The target was a tail terminator protein from Streptomyces, or possibly one domain of it. The binding site lay across its β-strands, which offered aromatic, aliphatic and polar side chains along with exposed backbone.

Target sequence: MSFLPDVVDGLARLLDEQDIGTYRPDGLYAEGETAITDTVMPEAPDRAIVLTAYPVQESATLTDTVLAVQVRTRAGPDPREAAALDDDVFAVLQSLGPRTFGSARVSLIYRFSAASLGTDANGRHERTSNYRVRAHRPHPRLE

Starting 68-residue helical minibinder: SEAELARAAADLQQETVARIKKLPPAVSAFLLEMIAQGQEEMPGENPFSNKEFAEELMSFLKEAERRQ

Backbone model:
């Protein structure tokens, strides 16, 4: 499925371009980086931004689709670090206007909800910020 | 006491989040979103201190774990 992967890949690359983190879809992350990943929360480094896409509502017409993109942020034992990382992501994604990511044309992104998730087993704080993405799939021409 | 109830809700949240993270990614993301939405609906409170919220979330979690 290229539509959801293209959206995630596009958002991950945008965050990398804005120096929020480093997106290495085929590689390894260095100590001290903030890892941007698709779906999988890495064991290391401590600082991570994980994007998980899933459908929320699909129109029978298929020209206008609403997706969910969950952004999990993790950092160290100080909860303010994960909060700051989450804010950096928000500054880039919130109200992002029209943009094309591969096969997907994204018209609007906004944060629907957010929460602290407490700490993981290693005492690292996590947050979830849940975005709605309005996007269009390629559509066959009709006469 | 209020402090004991707050600690119990925090402990339940931490345990529940840990269980959610073991589920397939889309299901996990959906359940974490439920927590976030509950937090938005109950500002300044831990949503796990709300009985109706906690029971509904645990019901979805148990079903998701069963299907796994």
């Amino acid at each position: 499925m290229s539509f959801l992967p293209d959206v995630v890949d596009g958002l991950a690359r945008l965050l990398d371009e804005q120096d929020i983190g480093t997106y290495r879809p085929d590689g390894l992350y260095a100590e001290g980086e903030t890892a941007i990943t698709d779906t999988v929360m890495p064991e290391a480094p401590d600082r991570a931004i994980v994007l998980t896409a899933y459908p929320v509502q699909e129109s029978a017409t298929l020209t206008d689709t609403v997706l969910a993109v969950q952004v999990r942020t993790r950092a160290g034992p100080d909860p303010r670090e994960a909060a700051a990382l989450d804010d950096d992501v928000f500054a880039v994604l919130q109200s992002l206007g029209p943009r094309t990511f591969g096969s997907a044309r994204v018209s609007l992104i906004y944060r629907f909800s957010a929460a602290s998730l407490g700490t993981d087993a290693n005492g690292r704080h996590e947050r979830t910020s849940n975005y709605r993405v309005r996007a269009h799939r390629p559509h066959p021409r009709l006469e | 006491s209020e402090a004991e109830l707050a600690r119990a809700a925090a402990d339940l949240q931490q345990e529940t989040v840990a269980r959610i993270k073991k589920l397939p990614p889309a299901v996990s993301a959906f359940l974490l979103e439920m927590i976030a939405q509950g937090q938005e609906e109950m500002p300044g409170e831990n949503p796990f201190s709300n009985k109706e919220f906690a029971e509904e979330l645990m019901s979805f979690l148990k079903e998701a774990e069963r299907r796994q």

In the starting model, the binder's second helix ran across target Tyr54, Gln70 and the stretch from Phe112 to Leu117, while its first helix reached target Ser116, Leu117, Arg72 and Glu126. All structures and binding outcomes here were computed, and none was measured experimentally.

## Variant 1: positions 29, 36 and 40

Together, A29L, A36I and E40I reduced predicted binding. Binder Ala29 had rested against target Tyr54 and Gln70, Ala36 against target Ser113 and Ala114, and Glu40 had hydrogen-bonded to the target's Ala114 backbone. The variant could not be placed reliably. Crowding was plausible, but no single substitution could be blamed.

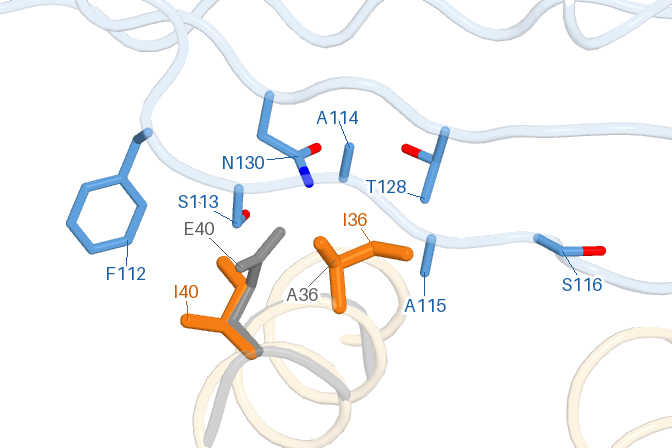
A36I and E40I overlaid on the earlier pose, with old side chains gray, new ones orange and target residues, including Ser113 and Ala114, blue. The close-ups each come from a single predicted structure, whose polar contacts are dashed; the text counts only contacts that most of the models share.

## Variant 2: position 29

A29K alone weakened the modelled interaction, leaving no dependable binding pose. Alanine's methyl group had fitted against target Tyr54 and Gln70, where a long, charged lysine probably lacked room.

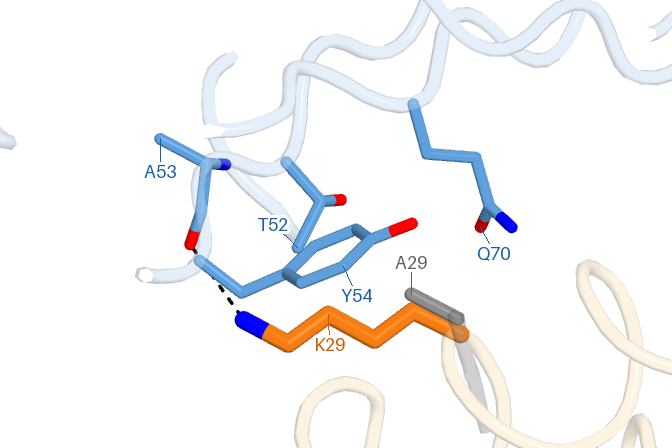
A29K beside target Tyr54 and Gln70.

## Variant 3: positions 17, 33 and 37

The combination of V17F, E33K and Q37S underperformed in silico, and its placement was uncertain. Binder Val17 had touched target Leu117, and Gln37 target Phe112. Binder Glu33 had hydrogen-bonded to target Tyr54 and formed a salt bridge with target Arg132, so the charge reversal was one suspect, though it was not isolated.

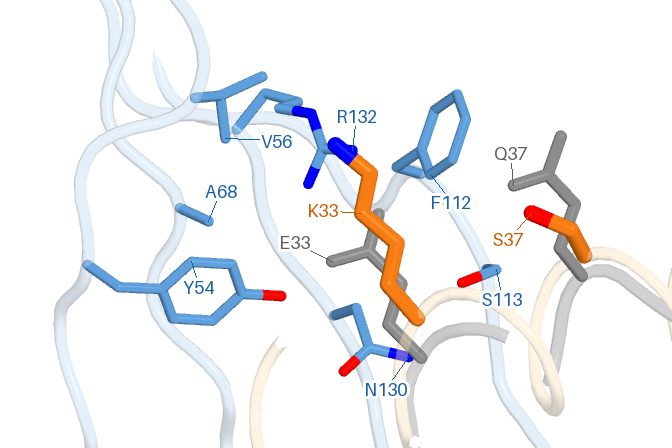
E33K and Q37S overlaid on the earlier pose near target Tyr54, Phe112 and Arg132.

## Variant 4: positions 30, 40 and 67

With F30E, E40Q and R67N, predicted binding was essentially unchanged, and the starting design was kept. Binder position 30 lost a marginal contact with target Tyr54, and position 67 stayed off the interface. The new Gln40 only grazed target Ser113 and lacked the bond to target Ala114, suggesting that bond was dispensable.

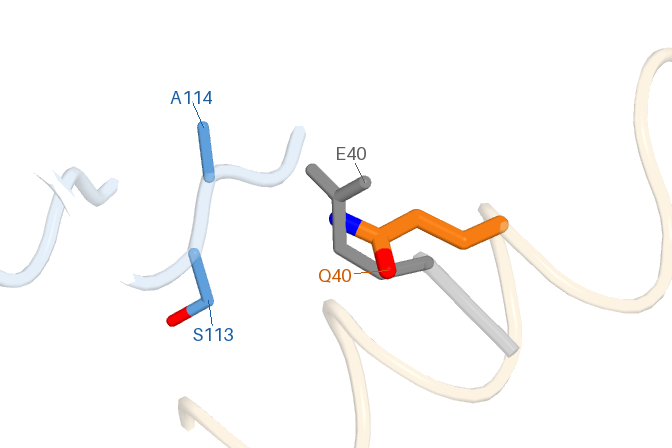
E40Q beside target Ser113 and Ala114.

## Variant 5: positions 25, 32 and 40

P25Y, L32S and E40T were computed to be unfavorable as a set, and no convincing complex emerged. Binder Pro25 had leaned on target Thr39, and Leu32 on target Gln70 and Leu117. Shrinking leucine to serine may have removed useful packing, although either accompanying substitution could have contributed.

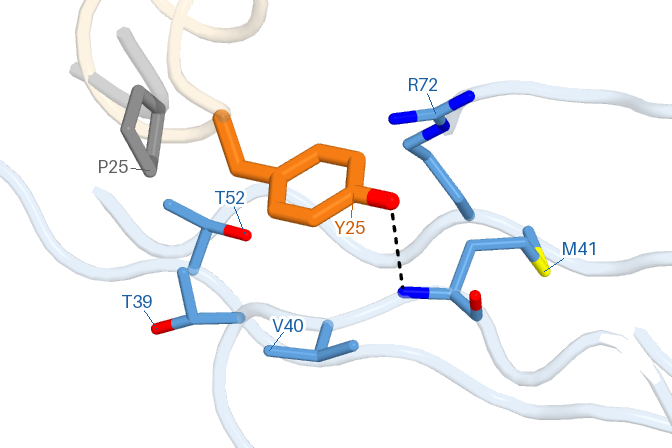
P25Y near target Thr39, Thr52 and Arg72.

## Variant 6: positions 29 and 40

Pairing A29Q with E40Y reduced predicted binding and left the pose unresolved. Every larger replacement for binder Ala29 had now appeared in a weaker variant, consistent with limited space against target Tyr54 and Gln70, though E40Y confounded this case.

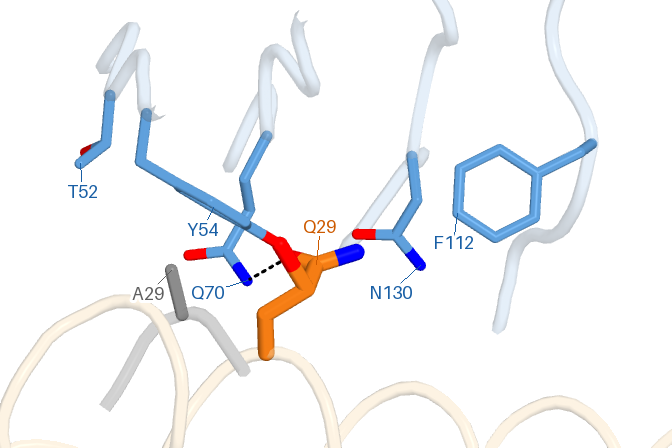
A29Q near target Tyr54, Gln70 and Phe112.

## Variant 7: position 32

L32H strengthened the modelled interaction and gave the best design so far. Leucine had lain against target Gln70 and Leu117. Histidine kept the Leu117 contact and also packed against and hydrogen-bonded to target Thr128. Its flat, partly polar ring plausibly suited this mixed surface.

Nearby contacts shifted too. Binder Pro25 moved from target Thr39 to Thr52 and Tyr54, and binder Ser28 gained a hydrogen bond to target Gln70. Hydrogen bonds from binder Gln13 to target Ser116 and from the binder's Ala29 backbone to target Gln70 disappeared.

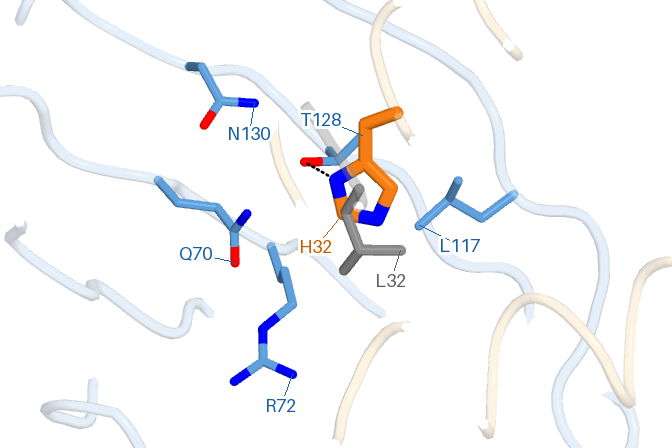
L32H among target Gln70, Leu117 and Thr128.

## Variant 8: position 26

Added to the L32H design, A26W underperformed in silico. Both alanine and tryptophan contacted target Tyr54. Binder His32 gained a hydrogen bond to target Gln70, while binder Gln39 lost one to target Ser116, so the bulky ring may have nudged the helix.

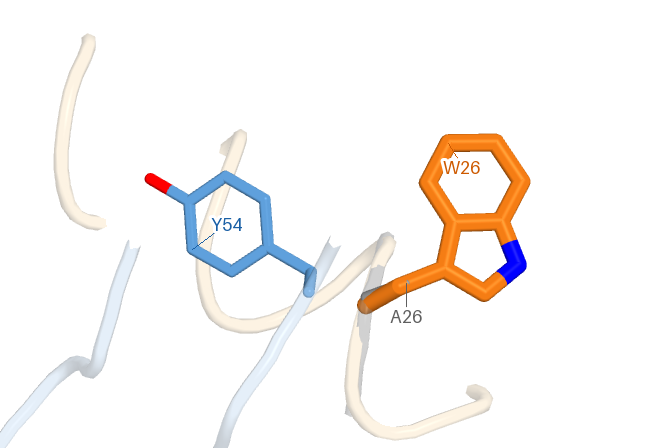
A26W beside target Tyr54, with the old binder overlaid on the new pose.

## Variant 9: positions 17, 28 and 33

Predicted binding fell sharply with V17E, S28T and E33L, and no trustworthy pose remained. The substitutions put a charge where valine had met target Leu117, branched the side chain that bonded to target Gln70, and replaced a glutamate lying against target Phe112 and Ser113. Their effects could not be separated.

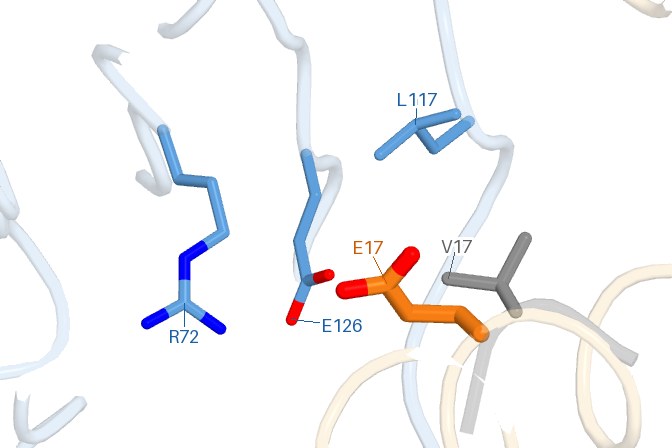
V17E overlaid on the earlier pose near target Arg72, Leu117 and Glu126.

## Variant 10: position 36

By itself, A36I made the modelled interaction much weaker, with no reliable placement. Binder Ala36 had only brushed target Ala114 and Ala115. Light contact need not mean spare room, and the branched isoleucine probably kept the helix from approaching the strand.

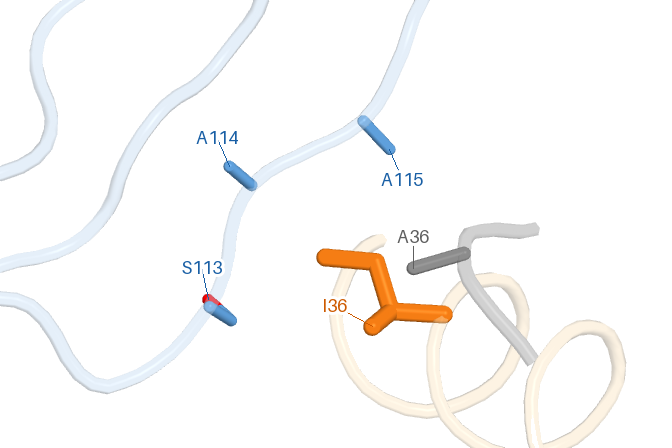
A36I facing target Ser113, Ala114 and Ala115.

## Variant 11: position 28

S28Y was computed to be strongly unfavorable. Serine's short side chain had hydrogen-bonded to target Gln70, whereas the variant had no well-defined pose. Tyrosine also carries a hydroxyl, but presumably held it too far out, on a ring too large for the space.

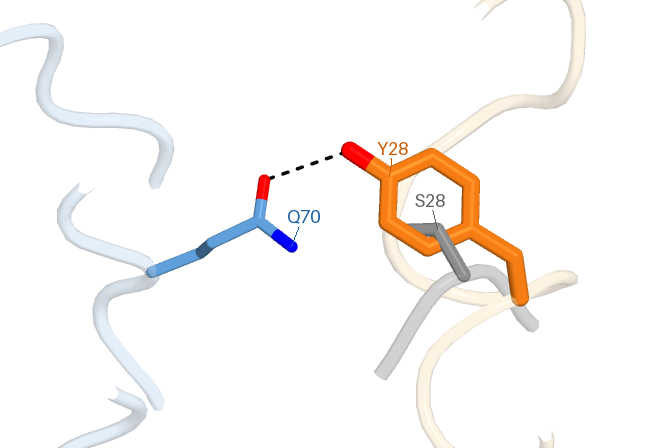
S28Y beside target Gln70.

## Variant 12: positions 13 and 14

Q13M with Q14R reduced predicted binding. Methionine preserved the contact with target Leu117. Binder Gln14 had hydrogen-bonded to target Thr119 and the backbone of Thr119 and Asp120, while arginine merely rested against Asp120. Binder Gln39 also traded a hydrogen bond to target Ser116 for packing. The lost bonds offered a likely explanation, though neither substitution was tested alone.

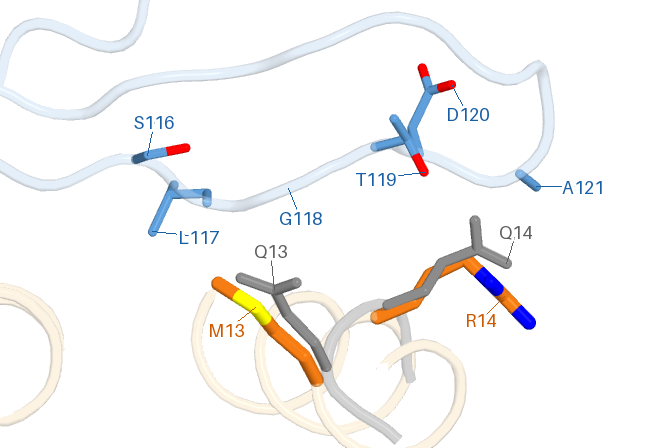
Q13M and Q14R near target Leu117, Thr119 and Asp120.

## Variant 13: positions 32 and 62

H32F and K62E left predicted binding about level and were not carried forward. Phenylalanine packed against target Gln70, Leu117 and Thr128 without histidine's hydrogen bond, and binder position 62 stayed clear of the target. This suggested that ring shape mattered more at position 32 than the bond did.

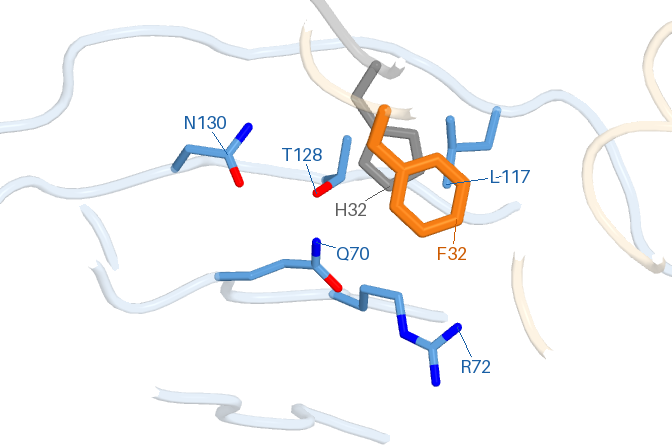
H32F among target Gln70, Leu117 and Thr128.

## Variant 14: positions 30 and 37

The variant carrying F30R and Q37D outperformed the best design so far in silico, and both substitutions were kept. Neither position made persistent target contact before or after, so the contacts did not explain the gain.

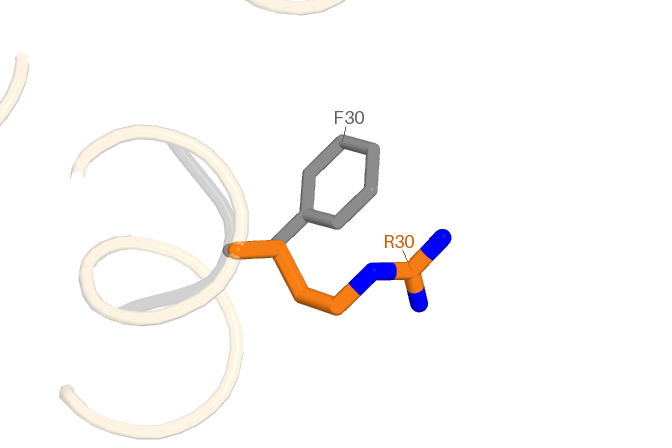
F30R, with no target residue close enough to be drawn.

## Variant 15: positions 26, 51 and 55

Predicted binding improved with A26E, K51P and E55S, and all were carried forward. Binder Glu26 lay against target Tyr54 as alanine had, while positions 51 and 55 in the third helix remained off the interface. Binder His32 exchanged its contact with target Leu117 for packing and a hydrogen bond with target Gln70. Binder Lys21 also came near the like-charged target Arg72.

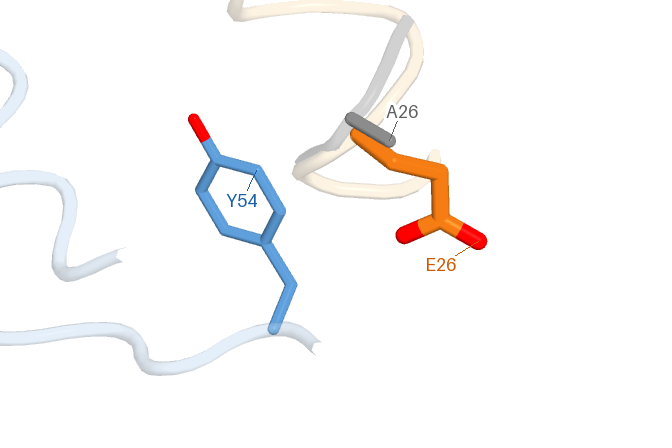
A26E beside target Tyr54.

## Variant 16: position 26

The reversion E26A weakened the modelled interaction, so glutamate stayed. Alanine still touched target Tyr54, and binder His32 regained target Leu117. This isolated a benefit from binder Glu26, although the contacts did not clearly show why.

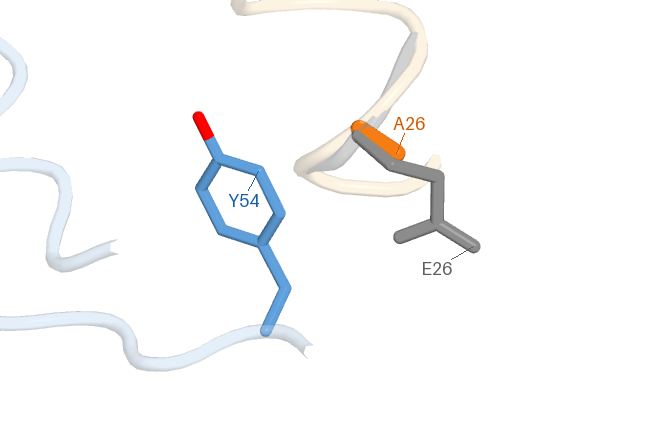
E26A beside target Tyr54.

## Variant 17: position 15

E15K made no appreciable difference to predicted binding and was not adopted. Neither side chain engaged the target consistently from this spot on the first helix, probably explaining why a charge reversal was tolerated.

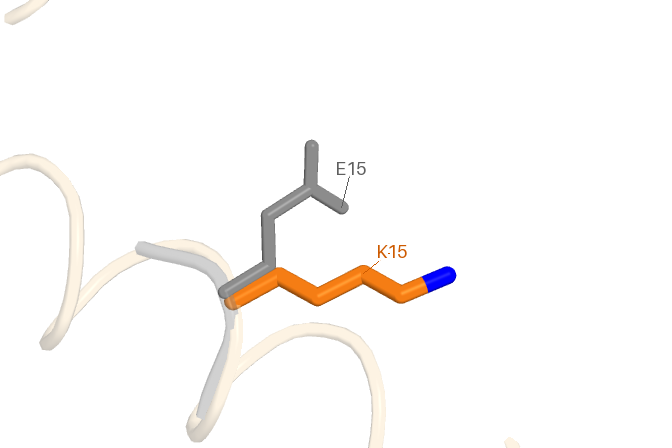
E15K, with no target residue near enough to appear.

## Variant 18: position 28

With S28K, the modelled interaction became far weaker. Serine's hydrogen bond to target Gln70 was lost, lysine found no lasting partner, and the binder adopted a different pose. As with tyrosine, a large side chain seemed incompatible with this close approach.

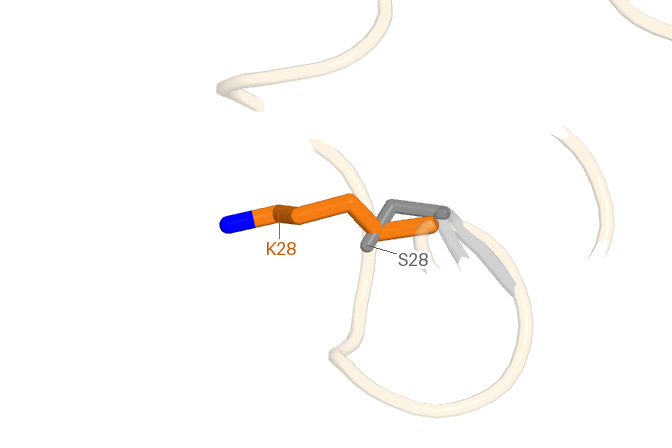
S28K, with the old binder overlaid on the new pose and no target residue close enough to be drawn.

## The resulting design

The best design overall was variant 15, which carried A26E, F30R, L32H, Q37D, K51P and E55S. Its predicted binding was far better than that of the starting design, and its interface was modelled with confidence.

Final sequence: SEAELARAAADLQQETVARIKKLPPEVSARLHEMIADGQEEMPGENPFSNPEFASELMSFLKEAERRQ

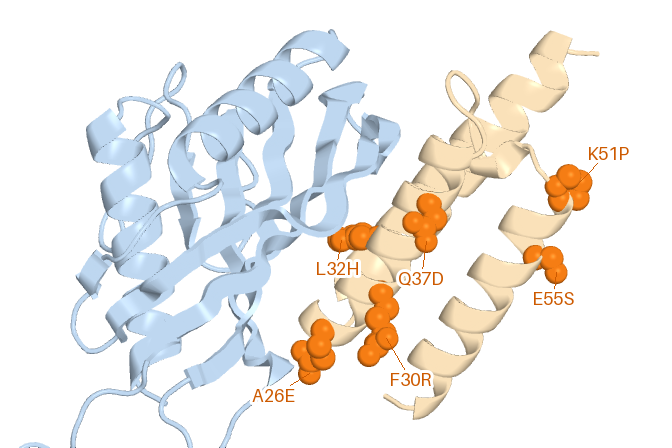
The final complex, with the target pale blue, the binder pale orange and side chains that differ from the start shown as orange spheres.

On the binder's second helix, the predictions favored a ring at position 32, histidine or phenylalanine, against target Gln70 and Thr128. They favored small residues around it: Ser28 bonding to target Gln70, Ala29 against target Tyr54, and alanine at position 36. Binder Pro25 and Glu26 also covered target Tyr54, with glutamate preferred to alanine at 26, and alanine to tryptophan. Binder Glu33, Ile35 and Gln39 extended the interface over target Phe112, Ala115 and Ser116, although their individual needs were not isolated.

On the first helix, the favored models kept Gln13 and hydrophobic Val17 against target Leu117, Gln14 hydrogen-bonding to target Thr119 and Asp120, and Lys21 in a salt bridge with target Glu126. Charge changes away from the interface were tolerated. The clearest thing to avoid, according to the predictions, was added bulk at binder positions 28, 29 and 36, where the helix appeared to need a close approach to the target's strands.